# Nanobody design review: an Actinomycetota lipoprotein antigen

The target is a lipoprotein antigen from Actinomycetota, possibly a single domain of it. The site spans several strands and their adjoining loops, mixing an exposed tryptophan with charged and small polar side chains.

Target sequence: MNIRIVLLAAASAAALTACGSQEPALGTRTAQVSVNGQQTAKIPVECSQAGWTWLISDFGEKTPGFSASVSTGDNVAAHSVEIRDLEGFTGAFWEGTVGDGKAVINDSIIKITGTAKGSFADNPTEAAEAKYEITTTC

Starting nanobody (VHH): EVQLVESGGGLVQPGGSLRLSCAASGFTVSSHPMSWVRQAPGKGLEWIGRIDDKGNLEYNPSLQSLVTISRDNSKNTLYLQMNSLRAEDTATYYCAREYGNSYVLEVWGQGTTVTVSS

A model of the two together, with the target as the first chain:
Amino acid sequence: MNIRIVLLAAASAAALTACGSQEPALGTRTAQVSVNGQQTAKIPVECSQAGWTWLISDFGEKTPGFSASVSTGDNVAAHSVEIRDLEGFTGAFWEGTVGDGKAVINDSIIKITGTAKGSFADNPTEAAEAKYEITTTC
Amino acid sequence: EVQLVESGGGLVQPGGSLRLSCAASGFTVSSHPMSWVRQAPGKGLEWIGRIDDKGNLEYNPSLQSLVTISRDNSKNTLYLQMNSLRAEDTATYYCAREYGNSYVLEVWGQGTTVTVSS
Repeated sequence: MNIRIVLLAAASAAALTACGSQEPALGTRTAQVSVNGQQTAKIPVECSQAGWTWLISDFGEKTPGFSASVSTGDNVAAHSVEIRDLEGFTGAFWEGTVGDGKAVINDSIIKITGTAKGSFADNPTEAAEAKYEITTTC
Repeated sequence: EVQLVESGGGLVQPGGSLRLSCAASGFTVSSHPMSWVRQAPGKGLEWIGRIDDKGNLEYNPSLQSLVTISRDNSKNTLYLQMNSLRAEDTATYYCAREYGNSYVLEVWGQGTTVTVSS
């Protein structure tokens, strides 16, 4: 799968959960996200790999949801995180510029931590930062 | 329908300059923060910079001396001027519209490819 194709998926169509939340089906990869210490339920994710880069996203860039980009191999690093209305927060980390992020991989568990810049839904015109942690078994 | 279309990519020699354009339709480019992002072959996305809805500019510090973002509101178009290009600047360049003022990119163009090669 071409990384460009994944990034260009224009899935701005509405979220699809049928009114009630369901636990992900058995065998579905999941992630948990913490925003300022408030942890989400498990979020089903898709994990794609192109070369040494993993793209971790919640099927079609849903809101609420997240996506992340990390490299693996000899130099494990976080490159981006986008958080879309998780715990009321929408914001991003972009390597070298906006926020910060670190990635580690232990026993096939990817953990990404850092600070994202954006805003909270109850005060959307005020710039804010939030600490995040993403844990997934891609 | 909201669309972004990048153009102006191509082959350029090291040390050269190139200006990329991003034509917007379906919305007013000056009413949203807009970003430029690039992806080199086999690498992740690298954020280049943004111009917000008030005209304030913010750049990736590692690229700040090489790039300038501007817009022409009468043409509803965003620009990326790149100077002193190097082989490592070979990438597909995308413009994108931010969701609110959040650095989260909601609308993407198709990208335009820049190859820096002698």

Residues are numbered sequentially along each chain, not by an antibody scheme. All structures and binding outcomes are computed, with no experiment behind them.

In the starting model, framework residues Leu45 and Trp47 rest against target Trp94. The binder's CDR3 loop makes backbone hydrogen bonds from Tyr103 to target Trp94 and from Leu105 to target Glu82, while its Tyr99, Ser102 and Val104 gather around target Thr90. Each candidate is built on and compared with the parent, the best design up to that point.

## CDR3 around target Thr90 and Val98

The Tyr99Leu variant is predicted to engage the target more strongly than the starting design. Leucine keeps tyrosine's contact with target Thr90 and adds one with Arg84, perhaps fitting better along the arginine's aliphatic stem. This candidate becomes the parent.

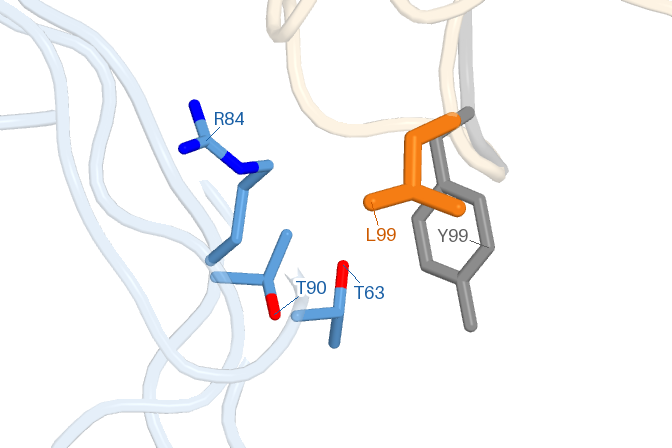
Tyr99Leu beside target Thr63, Arg84 and Thr90, with the old side chain gray, the new one orange and target residues blue. Throughout, dashed lines are the polar contacts of just the one model drawn; the text follows the consensus of the predictions, so the two can differ.

Next to the parent, the Tyr103Met variant is predicted to bind far worse. Besides its backbone hydrogen bond, the tyrosine lies against target Val98 and Lys117. The methionine variant cannot be placed reliably, which suggests that a flexible chain is a poor replacement for the ring.

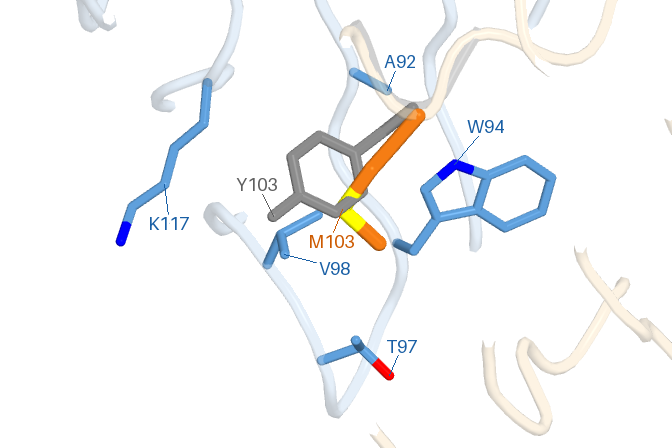
Tyr103Met with target Ala92, Trp94, Thr97, Val98 and Lys117.

Ser102Lys is expected to render the binder less potent than the parent. Lysine still touches target Thr90 and adds a hydrogen bond to Ser119, so the contacts do not explain the decline.

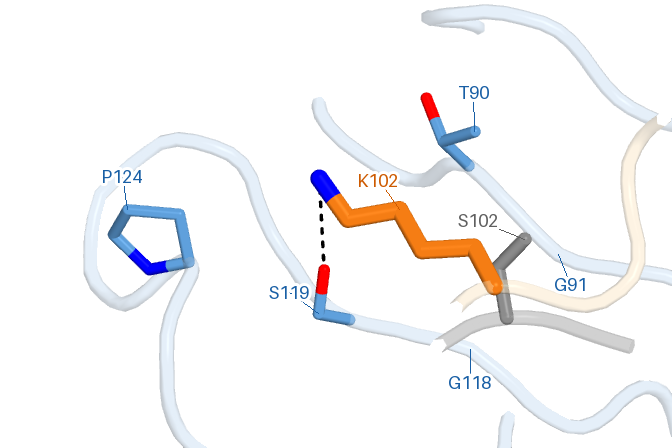
Ser102Lys with target Thr90, Ser119 and Pro124.

The binder with Tyr103Glu should, by prediction, bind far less avidly than the parent. No dependable pose emerges. Glutamate might seem a natural partner for target Lys117, but this result and the methionine result both point to a need for tyrosine's broad aromatic surface.

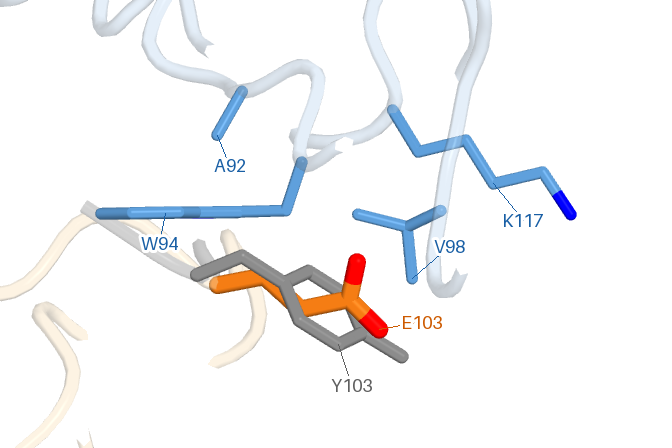
Tyr103Glu with target Ala92, Trp94, Val98 and Lys117.

## CDR3 along the Glu82 strand, and CDR1

The Ser102Lys/Val104Ala/Leu105Met variant is modelled as engaging the target less strongly than the parent. Lys102 again bonds to target Ser119, and Met105 preserves leucine's backbone bond to target Glu82 and its packing against Trp94. Where Val104 sits against target Glu82, Arg84, Thr90 and Gly91, alanine only grazes the surface. New framework contacts, from Val37 to target Trp94 and from the Leu45 backbone to target Ser69, do not yield a net gain.

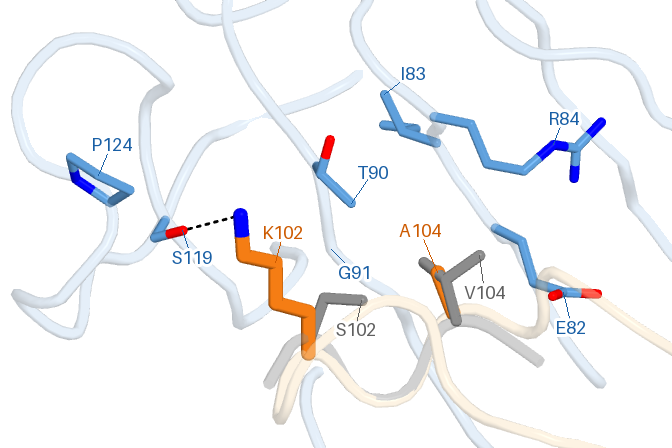
Val104Ala and Ser102Lys with target Glu82, Arg84, Thr90 and Ser119.

Next to the parent, Ser102Lys/Val104Ala is computed to bind far worse. The model finds no trustworthy placement for it. This candidate differs from the previous one only in retaining Leu105, so methionine appears to help when Lys102 and Ala104 are present.

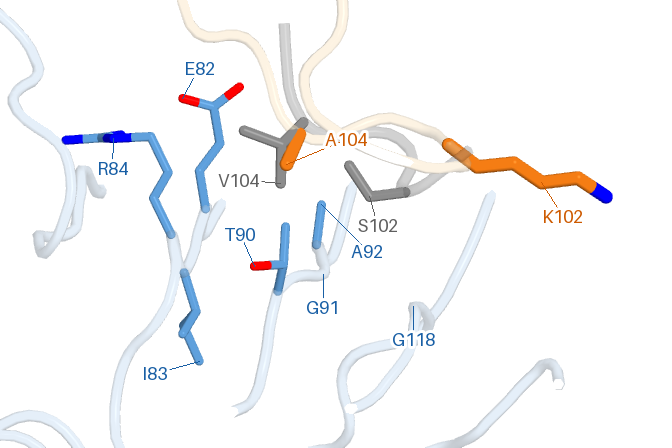
Val104Ala and Ser102Lys with target Glu82, Arg84, Thr90 and Gly91.

Pro33Tyr/Ser102Lys is predicted to make the binder more potent than the parent. Lys102 keeps serine's contact with target Thr90 and hydrogen bonds to both Ser119 and the backbone of Pro124. In the framework, Val37 meets target Trp94 and Leu45 meets target Leu55.

Since Ser102Lys alone is unfavorable, Pro33Tyr makes the difference. Neither proline nor tyrosine at this CDR1 position contacts the target steadily, so the effect is presumably indirect, perhaps through the shape of CDR3. Both substitutions are carried forward.

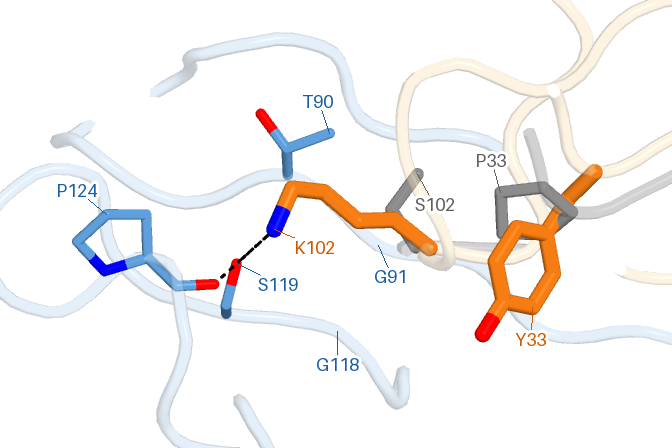
Ser102Lys and Pro33Tyr with target Thr90, Ser119 and Pro124.

The binder with Asn101Asp/Val104Ala/Leu105Met is expected to bind far more avidly than its new parent. Position 101 has no lasting target contact before or after. Ala104 trades valine's packing on target Arg84, Thr90 and Gly91 for a light touch, and Met105 retains the contacts with target Glu82 and Trp94. Relative to this parent, Leu99 gains packing on target Arg84 and Lys102 on target Ser119, while Leu45 leaves target Leu55.

The same residues at 102, 104 and 105 fare poorly without Tyr33 and Asp101, so context evidently matters, and no single substitution can take the credit. All three pass into the parent.

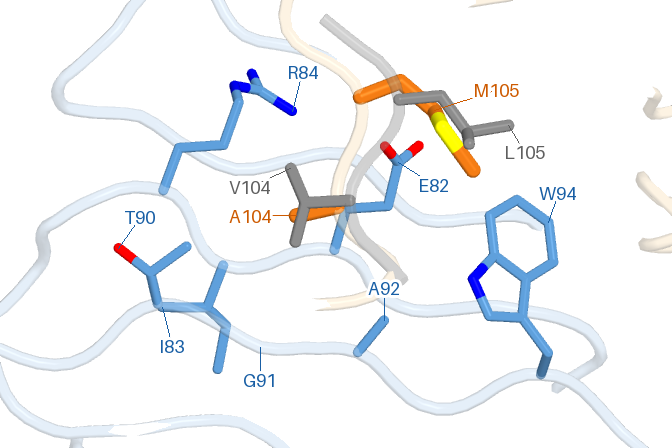
Val104Ala and Leu105Met with target Glu82, Arg84, Thr90 and Trp94.

## The target's Ser119 loop and Trp94

The Lys102Gln variant is predicted to engage the target less strongly than the parent. Glutamine keeps the contact with target Thr90 and the hydrogen bond to Ser119, but loses the packing on Ser119 and the bond to the Pro124 backbone. Lysine's longer reach and charged amine probably suit that backbone carbonyl better.

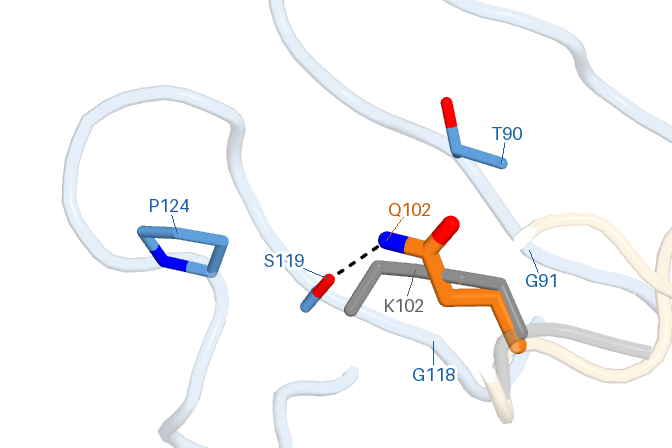
Lys102Gln with target Thr90, Ser119 and Pro124.

Next to the parent, Lys102Arg/Tyr103Leu/Met105Val is modelled as binding far worse. All three positions contact the target in the parent, and the variant has no reliable pose. Losing Tyr103 is a plausible cause, given its other replacements, but arginine and valine may also contribute.

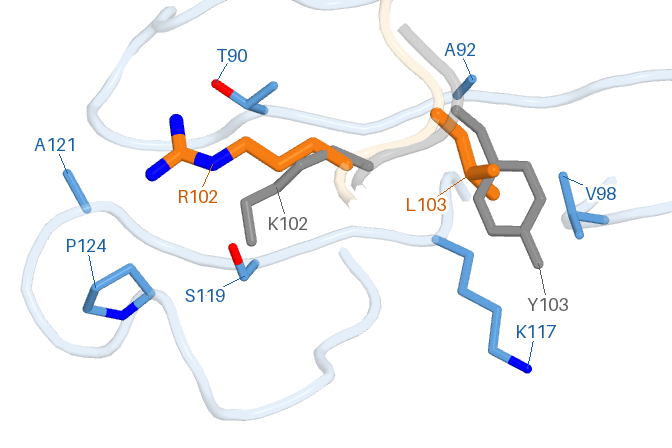
Lys102Arg and Tyr103Leu laid onto the parent's pose, with target Thr90, Val98, Lys117 and Ser119.

Ser31Asp/Lys102Ser/Met105Leu is expected to leave the binder less potent than the parent. Position 31 in CDR1 has no steady contact either way, and Leu105 keeps methionine's interactions while adding packing on target Glu82. Ser102 touches only target Thr90, so the lost links to Ser119 and Pro124 are the likeliest cost.

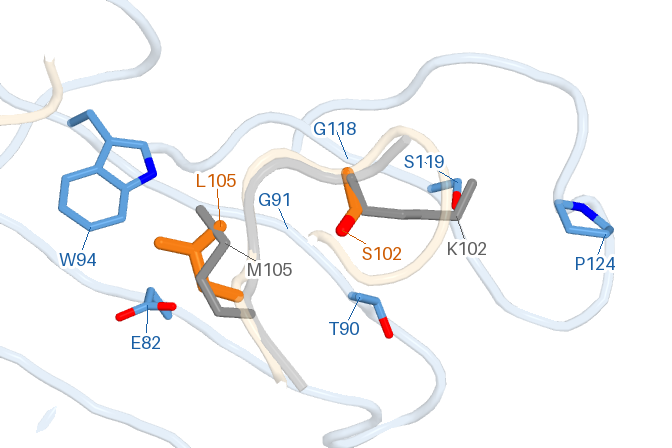
Lys102Ser and Met105Leu with target Glu82, Trp94, Ser119 and Pro124.

The binder with Asp101Ser/Lys102Ser/Met105Phe is predicted to bind less avidly than the parent. Position 101 still lacks a steady partner, and phenylalanine maintains the contacts with target Glu82 and Trp94. Ser102 again falls short of target Ser119 and Pro124, though its effect cannot be separated from the other changes.

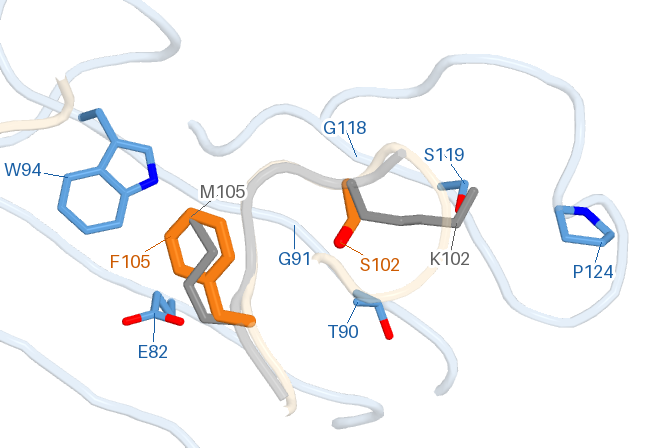
Lys102Ser and Met105Phe with target Glu82, Trp94, Ser119 and Pro124.

## Side chains facing target Glu82 and Arg84

The Leu99Met/Met105Ile variant is computed to engage the target about as strongly as the parent. Met99 covers target Arg84 and Thr90 as leucine does, Ile105 reproduces methionine's contacts, and Tyr103 adds packing on target Trp94. Aliphatic residues of similar size seem acceptable here, at least in this pairing. The parent is retained.

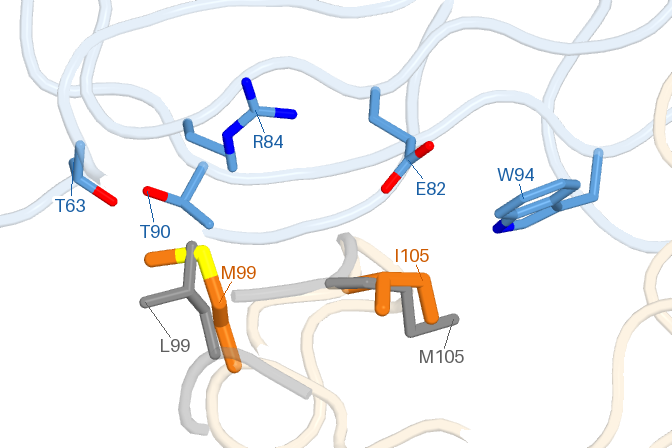
Met105Ile and Leu99Met with target Glu82, Arg84, Thr90 and Trp94.

Next to the parent, Lys102Asp/Ala104Gly is predicted to bind far worse. Its placement is too uncertain to assign contacts. Aspartate cannot donate lysine's hydrogen bond to the target Pro124 backbone, and glycine may loosen CDR3. Either or both could be responsible.

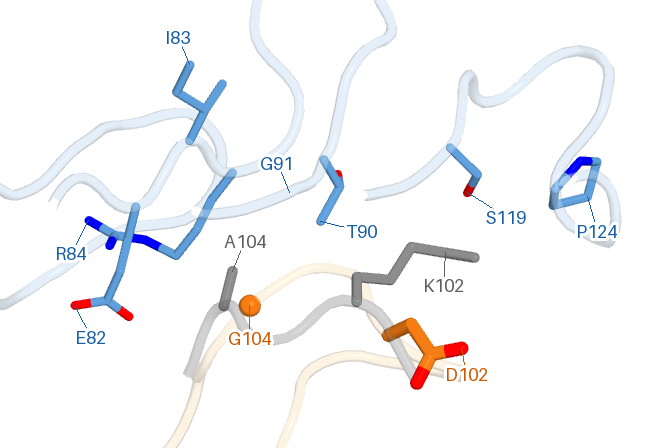
Lys102Asp and Ala104Gly laid onto the parent's pose, with target Glu82, Arg84, Ser119 and Pro124.

Met105Tyr is expected to render the binder far less potent than the parent. Methionine bonds through its backbone to target Glu82 and leans on Trp94, whereas tyrosine yields no convincing pose. Phenylalanine keeps those contacts in another candidate, so the trouble may be the added hydroxyl more than the ring.

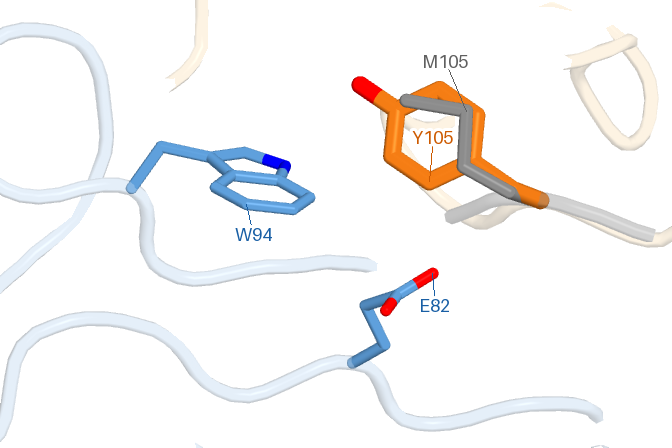
Met105Tyr laid onto the parent's pose, with target Glu82 and Trp94.

The binder with Leu99Lys should, as modelled, bind far less avidly than the parent. Leucine's packing on target Arg84 and Thr90 gives way to glancing contact with Thr63 and Thr90, plausibly because the arginine repels a positive charge. A new backbone hydrogen bond from framework Lys43 to target Thr53 does not compensate.

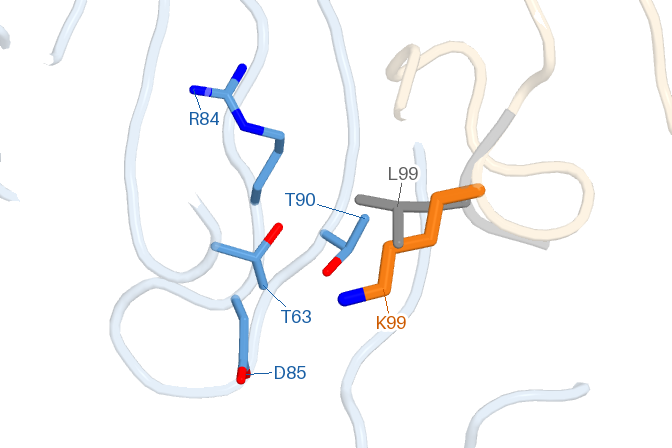
Leu99Lys with target Thr63, Arg84, Asp85 and Thr90.

## The whole interface

The best design overall is Pro33Tyr/Tyr99Leu/Asn101Asp/Ser102Lys/Val104Ala/Leu105Met. It is predicted to bind far better than the start, and its interface is modelled with confidence.

Final sequence: EVQLVESGGGLVQPGGSLRLSCAASGFTVSSHYMSWVRQAPGKGLEWIGRIDDKGNLEYNPSLQSLVTISRDNSKNTLYLQMNSLRAEDTATYYCARELGDKYAMEVWGQGTTVTVSS

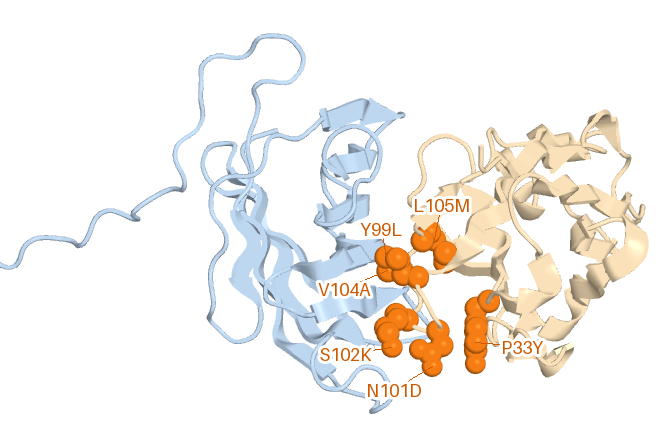
The final complex, with the target pale blue, the binder pale orange and side chains that differ from the start as orange spheres.

The predictions favor a binder that surrounds target Trp94 with hydrophobic side chains, here Val37, Leu45, Trp47 and Met105. Backbone hydrogen bonds from Tyr103 and Met105 tie CDR3 to target Trp94 and Glu82. The framework adds hydrogen bonds from Gly42, Leu45 and Trp108 to target Thr53, Ser69 and Glu61, respectively.

Within CDR3, they favor tyrosine at 103 against target Val98, and medium aliphatic residues at 99 and 105: leucine with methionine, or methionine with isoleucine. Lysine at 102, reaching target Ser119 and Pro124, is favored only in candidates that also carry Tyr33. Asp101 and Ala104 are supported as a set with Met105, not individually.

The predictions argue against replacing Tyr103, placing lysine at 99 beside target Arg84, putting tyrosine at 105, shortening Lys102 once it reaches Pro124, or combining aspartate at 102 with glycine at 104.